The target was a type II toxin-antitoxin system RelE/ParE family toxin from Bacillota, or possibly one domain of it, with this sequence: MKSKSSKDARIQYNQILFYIDLLAKNGTNLPVNITKHLEEDIWELRPGNNRVFYFYYDESQYVLLHHFRKKSQKTPNREIARAKAERDDYIRQKEAEQ

The starting binder was a nanobody, numbered here sequentially along its chain: QVQLVESGGGLVQAGGSLRLSCVVSGSDLSNIGVGWYRQAPGKQRELVAAIFPDGKTSYVDSVKGRFTISKDNAKKTVYLQMNSLKPEDTADYFCNLRDEDYGGTSVWGQGTQVTVSS

Structure prediction before any mutation:
């Protein structure tokens, strides 16, 4: 059994980091092949075949939630629901820390 | 240490073309993303085009169909071919990349001025 190339994994990692950098520098005003609004305050970054969910917290913070490898054109509702739960947990945790 | 030097700017009439170059030293250009940004006087710096680590490209709507980003890994150079130039393209143009070490430090060049006259 052969594993996937470590070069492919490095490219995916660098993709994700570059997308995060674009978001940090430009906000959500970016082409739709970079980021797209989903539901409520949940957004996705679109690095290659991966999707990274995030939301905007406070006045200047993008919070990354989770990612998954897309197998179809449509983002599964299960992944969006998970992202919403993760956002809610993050906000709850931050409010408890105050 | 990564350094970026932009060149190829100048004065050109509307409808003309320019090719900008961004020479990268101190880094392997393969498998990294590079962006071209521009800043007009009194405006915030804005993304123009990006070439991603996997080689795919993206463009803001105002330049789509007119500008093309590309790279030559052997020459460690990223290009921005600008066609059908308009006066609103007048700006300082910067390339930007992210050094992949230690979570990546954002690196900017010093810019090259493009002036499009009517």
């Amino acid at each position: 059994m052969k594993s996937k190339s470590s070069k492919d994994a490095r490219i995916q990692y660098n993709q994700i980091l570059f997308y995060i950098d674009l978001l940090a520098k430009n906000g959500t005003n970016l082409p739709v092949n970079i980021t797209k609004h989903l539901e409520e305050d949940i957004w996705e970054l679109r690095p290659g075949n991966n999707r990274v969910f995030y939301f905007y917290y406070d006045e200047s913070q993008y919070v990354l939630l989770h990612h998954f490898r897309k197998k179809s054109q449509k983002t599964p509702n299960r992944e969006i629901a998970r992202a919403k739960a993760e956002r809610d947990d993050y906000i709850r945790q931050k409010e408890a820390e105050q | 240490q990564v350094q970026l030097v932009e060149s190829g700017g100048g004065l050109v009439q509307a409808g003309g073309s320019l090719r900008l170059s961004c020479v990268v030293s101190g880094s392997d250009l393969s498998n990294i993303g590079v962006g071209w940004y521009r800043q007009a006087p009194g405006k915030q710096r804005e993304l123009v085009a990006a070439i991603f680590p996997d080689g795919k490209t993206s463009y803001v709507d105002s330049v789509k169909g007119r500008f093309t980003i590309s790279k030559d890994n052997a020459k460690k150079t990223v290009y921005l071919q600008m066609n059908s130039l308009k006066p609103e393209d007048t700006a300082d143009y910067f390339c930007n990349l992210r050094d992949e070490d230690y979570g990546g430090t954002s690196v900017w060049g010093q810019g090259t001025q493009v002036t499009v006259s009517s």

All the structures and changes in binding described here were predicted by computation, and none was measured.

We began with R98F, in the binder's CDR3, and predicted binding was far weaker than for the starting design. The arginine had rested against the target's L17 and D21, offering a long, flexible chain with a positive tip near an acidic residue. Phenylalanine is rigid and has no polar group, so it may have been a poor neighbour for D21. That was only an inference, since the variant could not be placed on the target with confidence. The starting design remained the parent sequence, the one we built on and compared against.

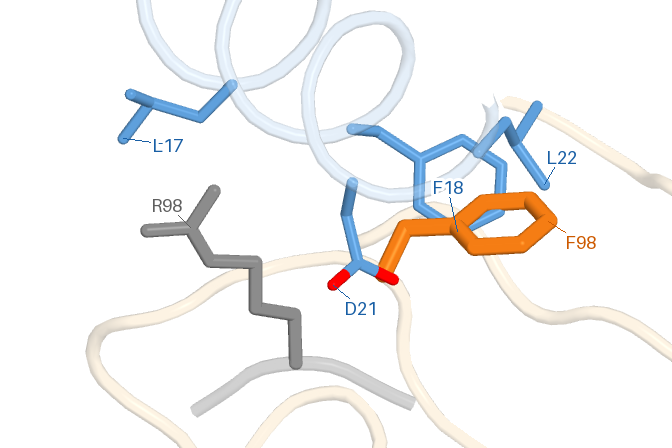
R98F is laid onto the earlier design's pose near the target's L17, F18, D21 and L22, with the old side chain in gray, the new one in orange and target residues in blue. Each close-up shows one of several predicted models, with close polar atoms joined by dashes; the text follows the consensus of the predictions, so the two can differ.

With S58P, in CDR2, the modelled interaction got weaker. The serine had hydrogen-bonded to N33 and packed against I34, both in a target loop. Proline kept the packing but lost the bond, as one might expect of a residue with neither a hydroxyl nor a backbone NH.

The changes spread further. The binder's P53 picked up the target's I11 and its K56 reached G48, but its N31 left I11, its Y37 lost a hydrogen bond to N26, and its F52 came away from L22. This suggested that the whole binder had shifted, and we did not keep the proline.

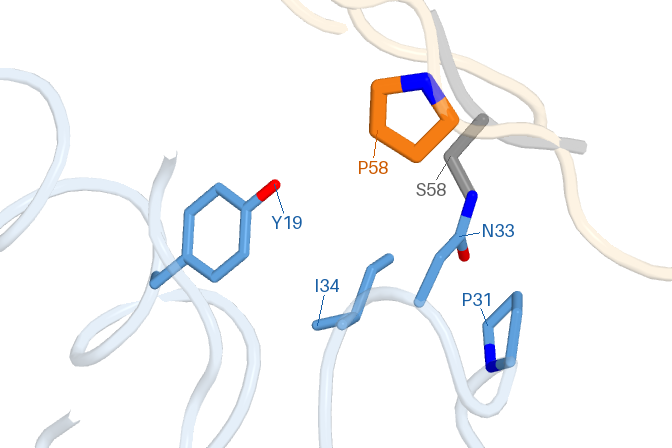
S58P is shown with the target's Y19, P31, N33 and I34.

D54H, also in CDR2, scored far below the parent sequence. The aspartate had lain against Q15 on the target's helix and formed a hydrogen bond with it. Histidine can make hydrogen bonds too, but its ring is larger and usually uncharged. No reliable pose emerged, so we could only suppose that a compact polar residue fitted better beside Q15.

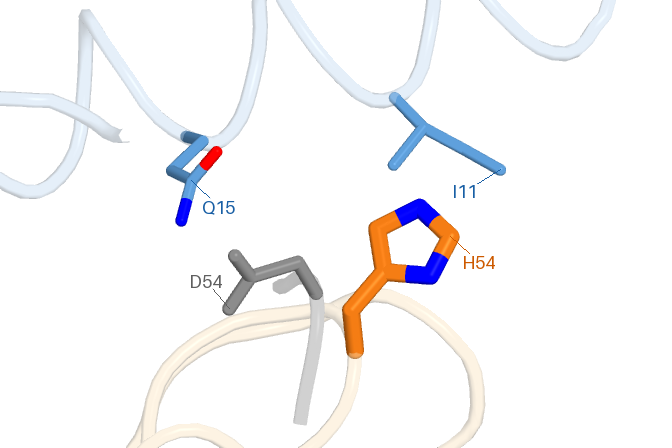
D54H is shown beside the target's I11 and Q15.

Moving to CDR1, the G33Y variant was predicted to bind much more weakly. The binder's G33 had only grazed the target's F18, which might look like an invitation to stack a ring there. But glycine often sits where there is no room for a side chain, or where the backbone needs an unusual shape. Either could have explained why the tyrosine variant found no convincing position on the target.

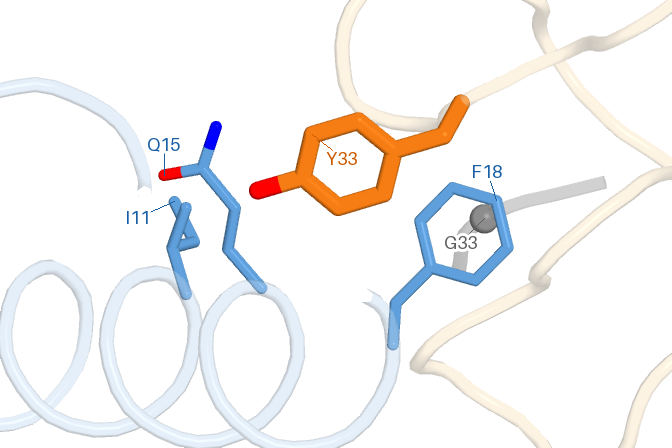
G33Y is shown with the target's I11, Q15 and F18.

G35D, a little further along CDR1, ranked far worse. This glycine also made only glancing contact with the target's F18. Aspartate would have brought both bulk and a negative charge toward a hydrophobic ring, and burying a charge without a partner is costly. The model gave no dependable complex in which to check that idea.

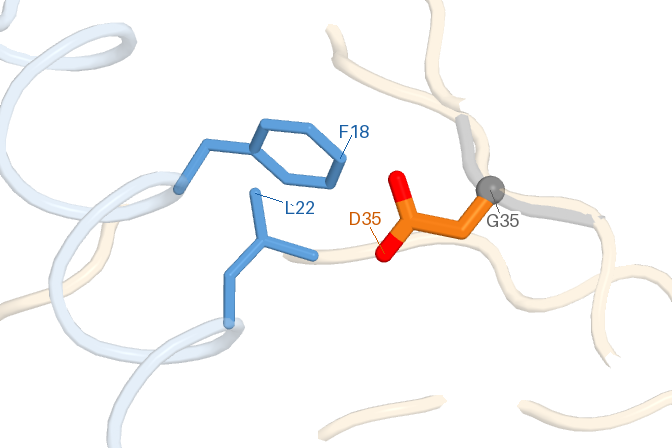
G35D is laid onto the earlier design's pose near the target's F18 and L22.

Back in CDR3, S106Y weakened predicted binding. The serine had made a hydrogen bond to the target's K25. Tyrosine also carries a hydroxyl, but holds it much farther from the backbone, so it probably could not stand in for serine. Its own contacts were unknown because the pose was uncertain, and the parent sequence stayed as it was.

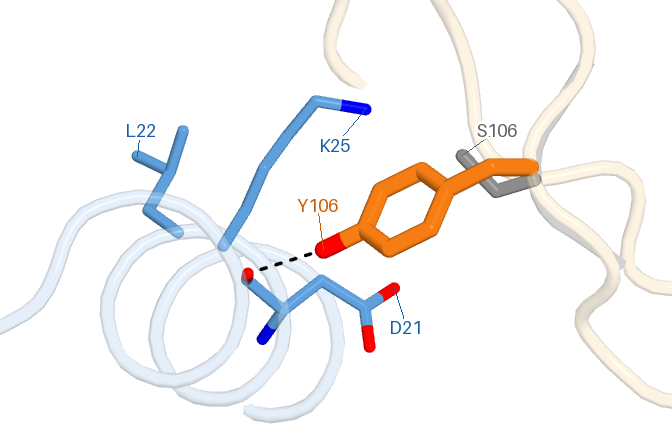
S106Y is shown with the target's D21, L22 and K25.

We returned to the binder's position 33 with G33M, and the modelled interaction became much weaker. Methionine is hydrophobic and flexible, which often lets it mould itself around a ring such as the target's F18. Yet the glycine's light touch gave way to no trustworthy pose at all. The rigidity of tyrosine therefore seemed unlikely to be the whole problem.

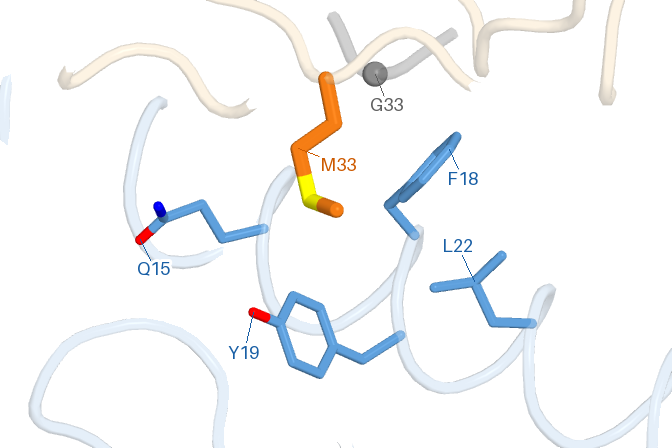
G33M is shown with the target's Q15, F18, Y19 and L22.

G33Q likewise scored far below the parent sequence. Glutamine is about as long as methionine but ends in a polar amide. Its placement was just as uncertain, which suggested that polarity did not make a long side chain any more welcome near the target's F18.

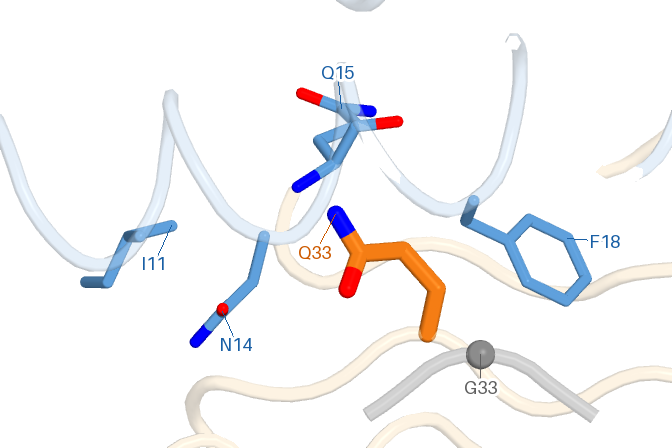
G33Q is shown with the target's I11, N14, Q15 and F18.

The charge reversal E100K, in CDR3, left predicted binding about the same. The glutamate had formed a salt bridge with the target's R10, whereas the lysine made no lasting contact with the target. Why did that cost so little? Exposed salt bridges often contribute little, because water competes for both partners, and a flexible lysine can turn away from a like charge. With nothing gained, the parent sequence retained E100.

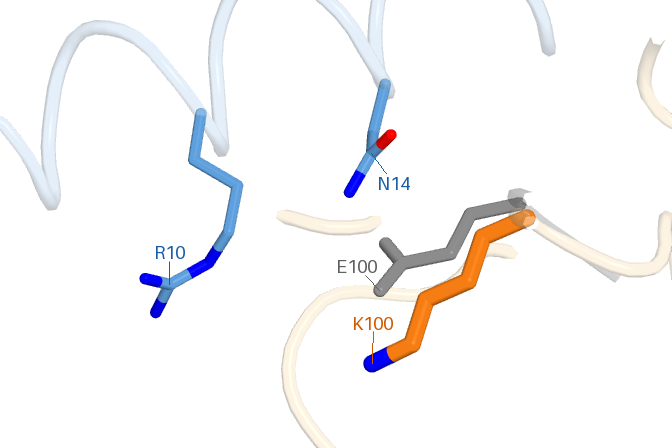
E100K is shown near the target's R10 and N14.

For G33R, predicted binding was far weaker. Arginine put a long, positively charged chain where glycine had just brushed the target's F18, and again the complex could not be modelled with confidence. Aromatic, hydrophobic, polar and charged replacements had now fared alike here. The simplest reading was a lack of space or a need for glycine's backbone freedom.

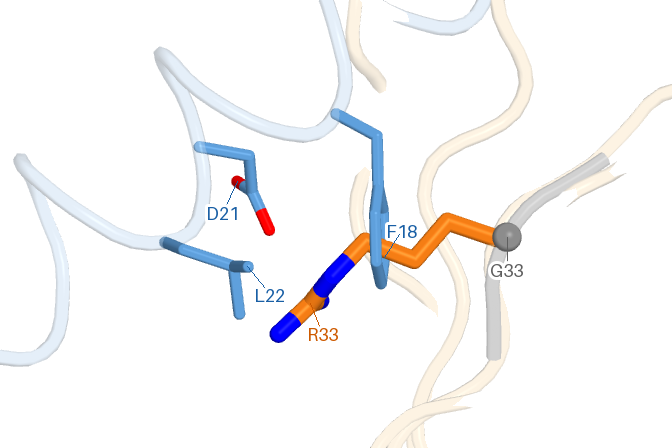
G33R is laid onto the earlier design's pose near the target's F18, D21 and L22.

F52I, in CDR2, ranked worse than the parent sequence. The phenylalanine had packed against a hydrophobic patch formed by F18, Y19 and L22 on the target's helix and I34 in its loop. Isoleucine is hydrophobic as well, but it branches right next to the backbone, and that shape may have fitted poorly. Without a reliable pose, the cause remained open.

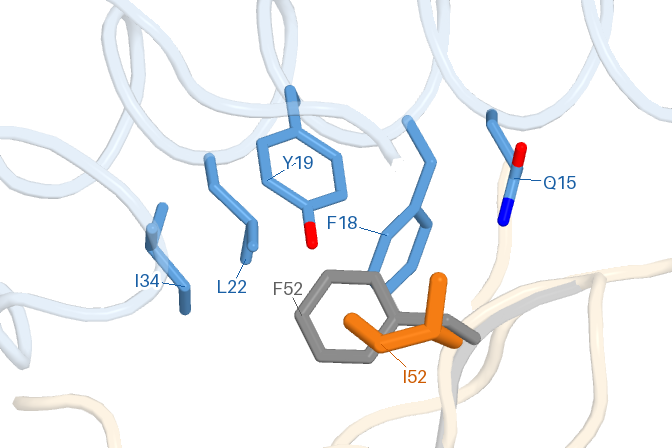
F52I is shown with the target's Q15, F18, Y19, L22 and I34.

T57A, also in CDR2, made no real difference to the modelled interaction. The threonine had been only marginally in contact with the target's N33, and so was the alanine. Its hydroxyl and extra methyl group apparently did little for the interface, and the replacement was not carried forward.

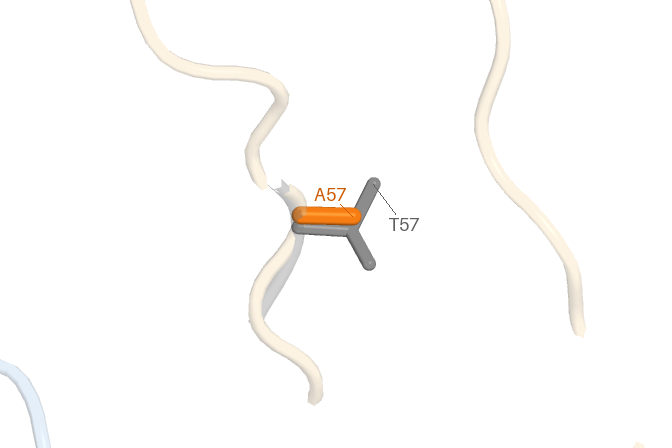
T57A is shown with no target residue close enough to be drawn.

T57V scored about level with the parent sequence. Valine has threonine's shape without its hydroxyl, and it made the same faint contact with the target's N33. The binder's neighbouring S58 lost its packing against I34, at no evident cost. Position 57 seemed tolerant, and we left it as threonine.

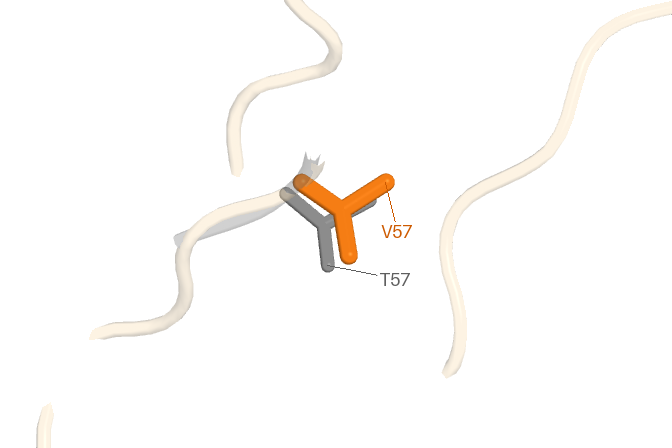
T57V is shown, with no target residue near enough to appear.

The D54F variant was predicted to bind far more weakly. Phenylalanine has no side-chain group that can hydrogen-bond, and it placed a large ring where aspartate had fitted against the target's Q15. As with histidine, no credible pose was found. Together, the two results suggested that this site disfavored bulky rings, though we could not separate size from the loss of charge.

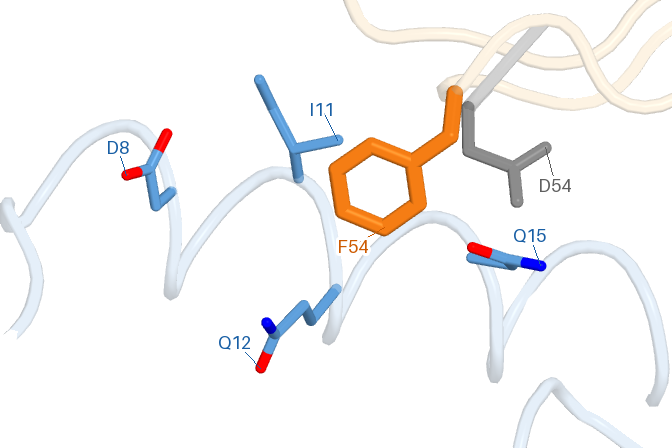
D54F is shown with the target's D8, I11, Q12 and Q15.

With F52A, the modelled interaction got stronger. Alanine still packed against the target's F18 and Y19, but no longer reached L22 or I34 as phenylalanine had. Those lost contacts did not explain an improvement. One possibility was that the site was crowded, and that a methyl group let CDR2 settle against the helix in a way that neither a ring nor a branched isoleucine allowed. This variant became the parent sequence.

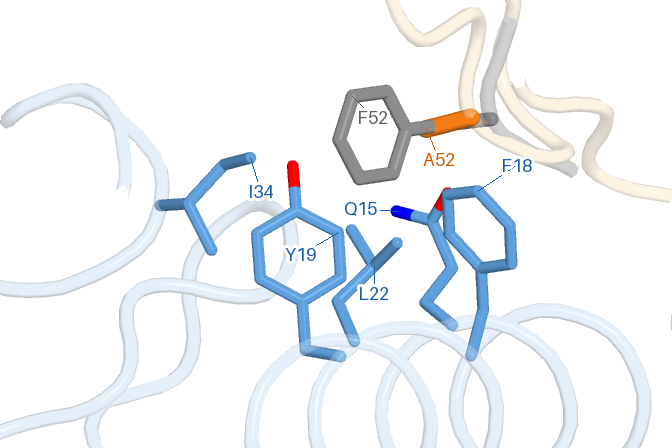
F52A is shown with the target's Q15, F18, Y19, L22 and I34.

On that background, R98Y ranked about the same as the parent sequence. The arginine now packed only against the target's D21, while tyrosine touched both D21 and L17. Evidently a positive charge was not essential here, and a ring could be accommodated. Tyrosine's hydroxyl might have suited the acidic surroundings better than bare phenylalanine had, but the two were tried on different parent sequences, so the comparison was not clean. We kept the arginine.

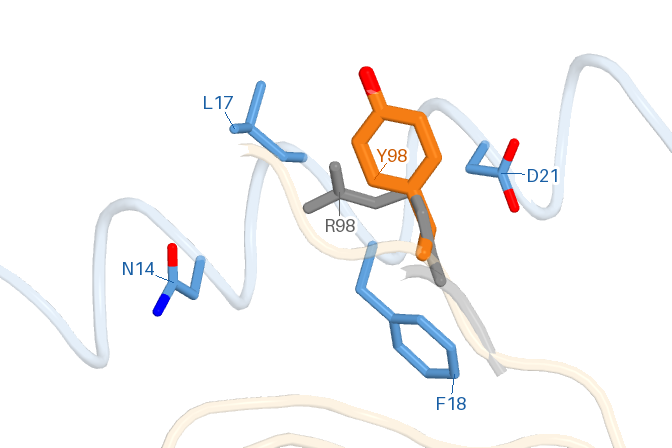
R98Y is shown with the target's N14, L17, F18 and D21.

N31I, in CDR1, was predicted to bind more tightly than the parent sequence carrying F52A. In that parent, the asparagine had contributed only a backbone hydrogen bond to the target's N14. Isoleucine preserved the bond and added packing against the target's K7 and I11, while the binder's adjacent S30 gained a hydrogen bond to K7. A hydrophobic side chain plausibly suited I11 and the hydrocarbon stem of the lysine better than an amide did. This replacement was kept.

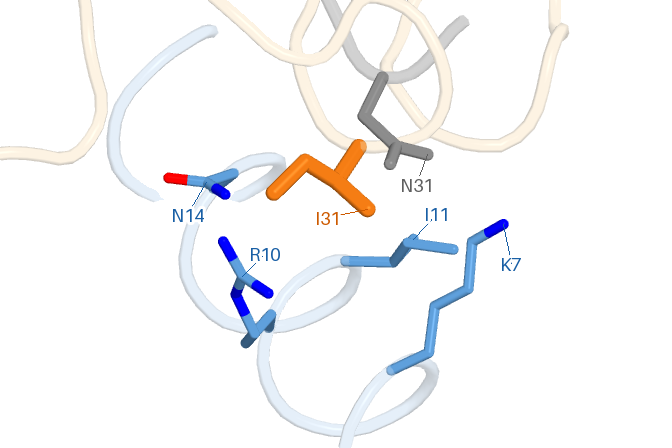
N31I is shown with the target's K7, R10, I11 and N14.

The best design overall was therefore N31I/F52A. Its predicted binding was far stronger than that of the starting design, although the modelled interface carried only moderate confidence.

Its sequence was: QVQLVESGGGLVQAGGSLRLSCVVSGSDLSIIGVGWYRQAPGKQRELVAAIAPDGKTSYVDSVKGRFTISKDNAKKTVYLQMNSLKPEDTADYFCNLRDEDYGGTSVWGQGTQVTVSS

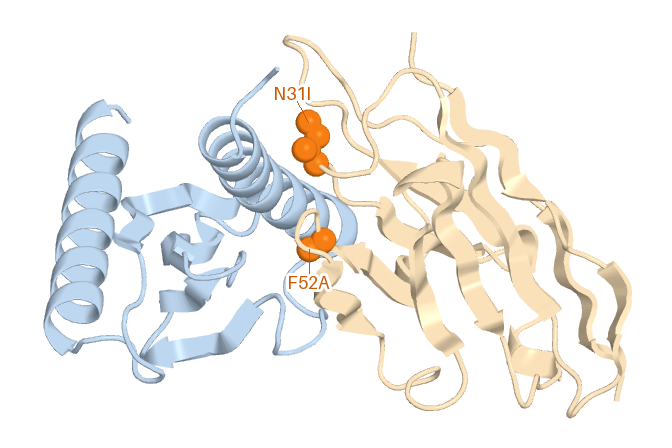
The whole final complex is shown with the target in pale blue, the binder in pale orange and the side chains changed by N31I/F52A as orange spheres.

So what did this target want? The predictions favored a binder lying along the helical surface from K7 to N26 and reaching the loop around N33. They favored hydrophobic isoleucine at binder position 31, against the target's K7 and I11, with its backbone bonded to N14. Around the target's F18 they favored small residues: alanine at binder position 52 and glycine at 33 and 35. The binder's A50 and P53 also packed on F18, and its framework residues Y37, L47 and W108 covered the target's L22, K25 and N26, but none of these was varied.

Compact polar residues were preferred at the other contacts, with the binder's D54 against the target's Q15, S58 bonded to N33 and S106 bonded to K25. Binder positions 57 and 100 tolerated the replacements tried, and position 98 accepted arginine or tyrosine beside the target's D21.

The predictions argued against long or bulky side chains at binder position 33, aspartate at 35, isoleucine at 52, aromatic rings at 54, proline at 58, phenylalanine at 98 and tyrosine at 106. Above all, they favored leaving room around the target's F18 and adding hydrophobic contact near its I11.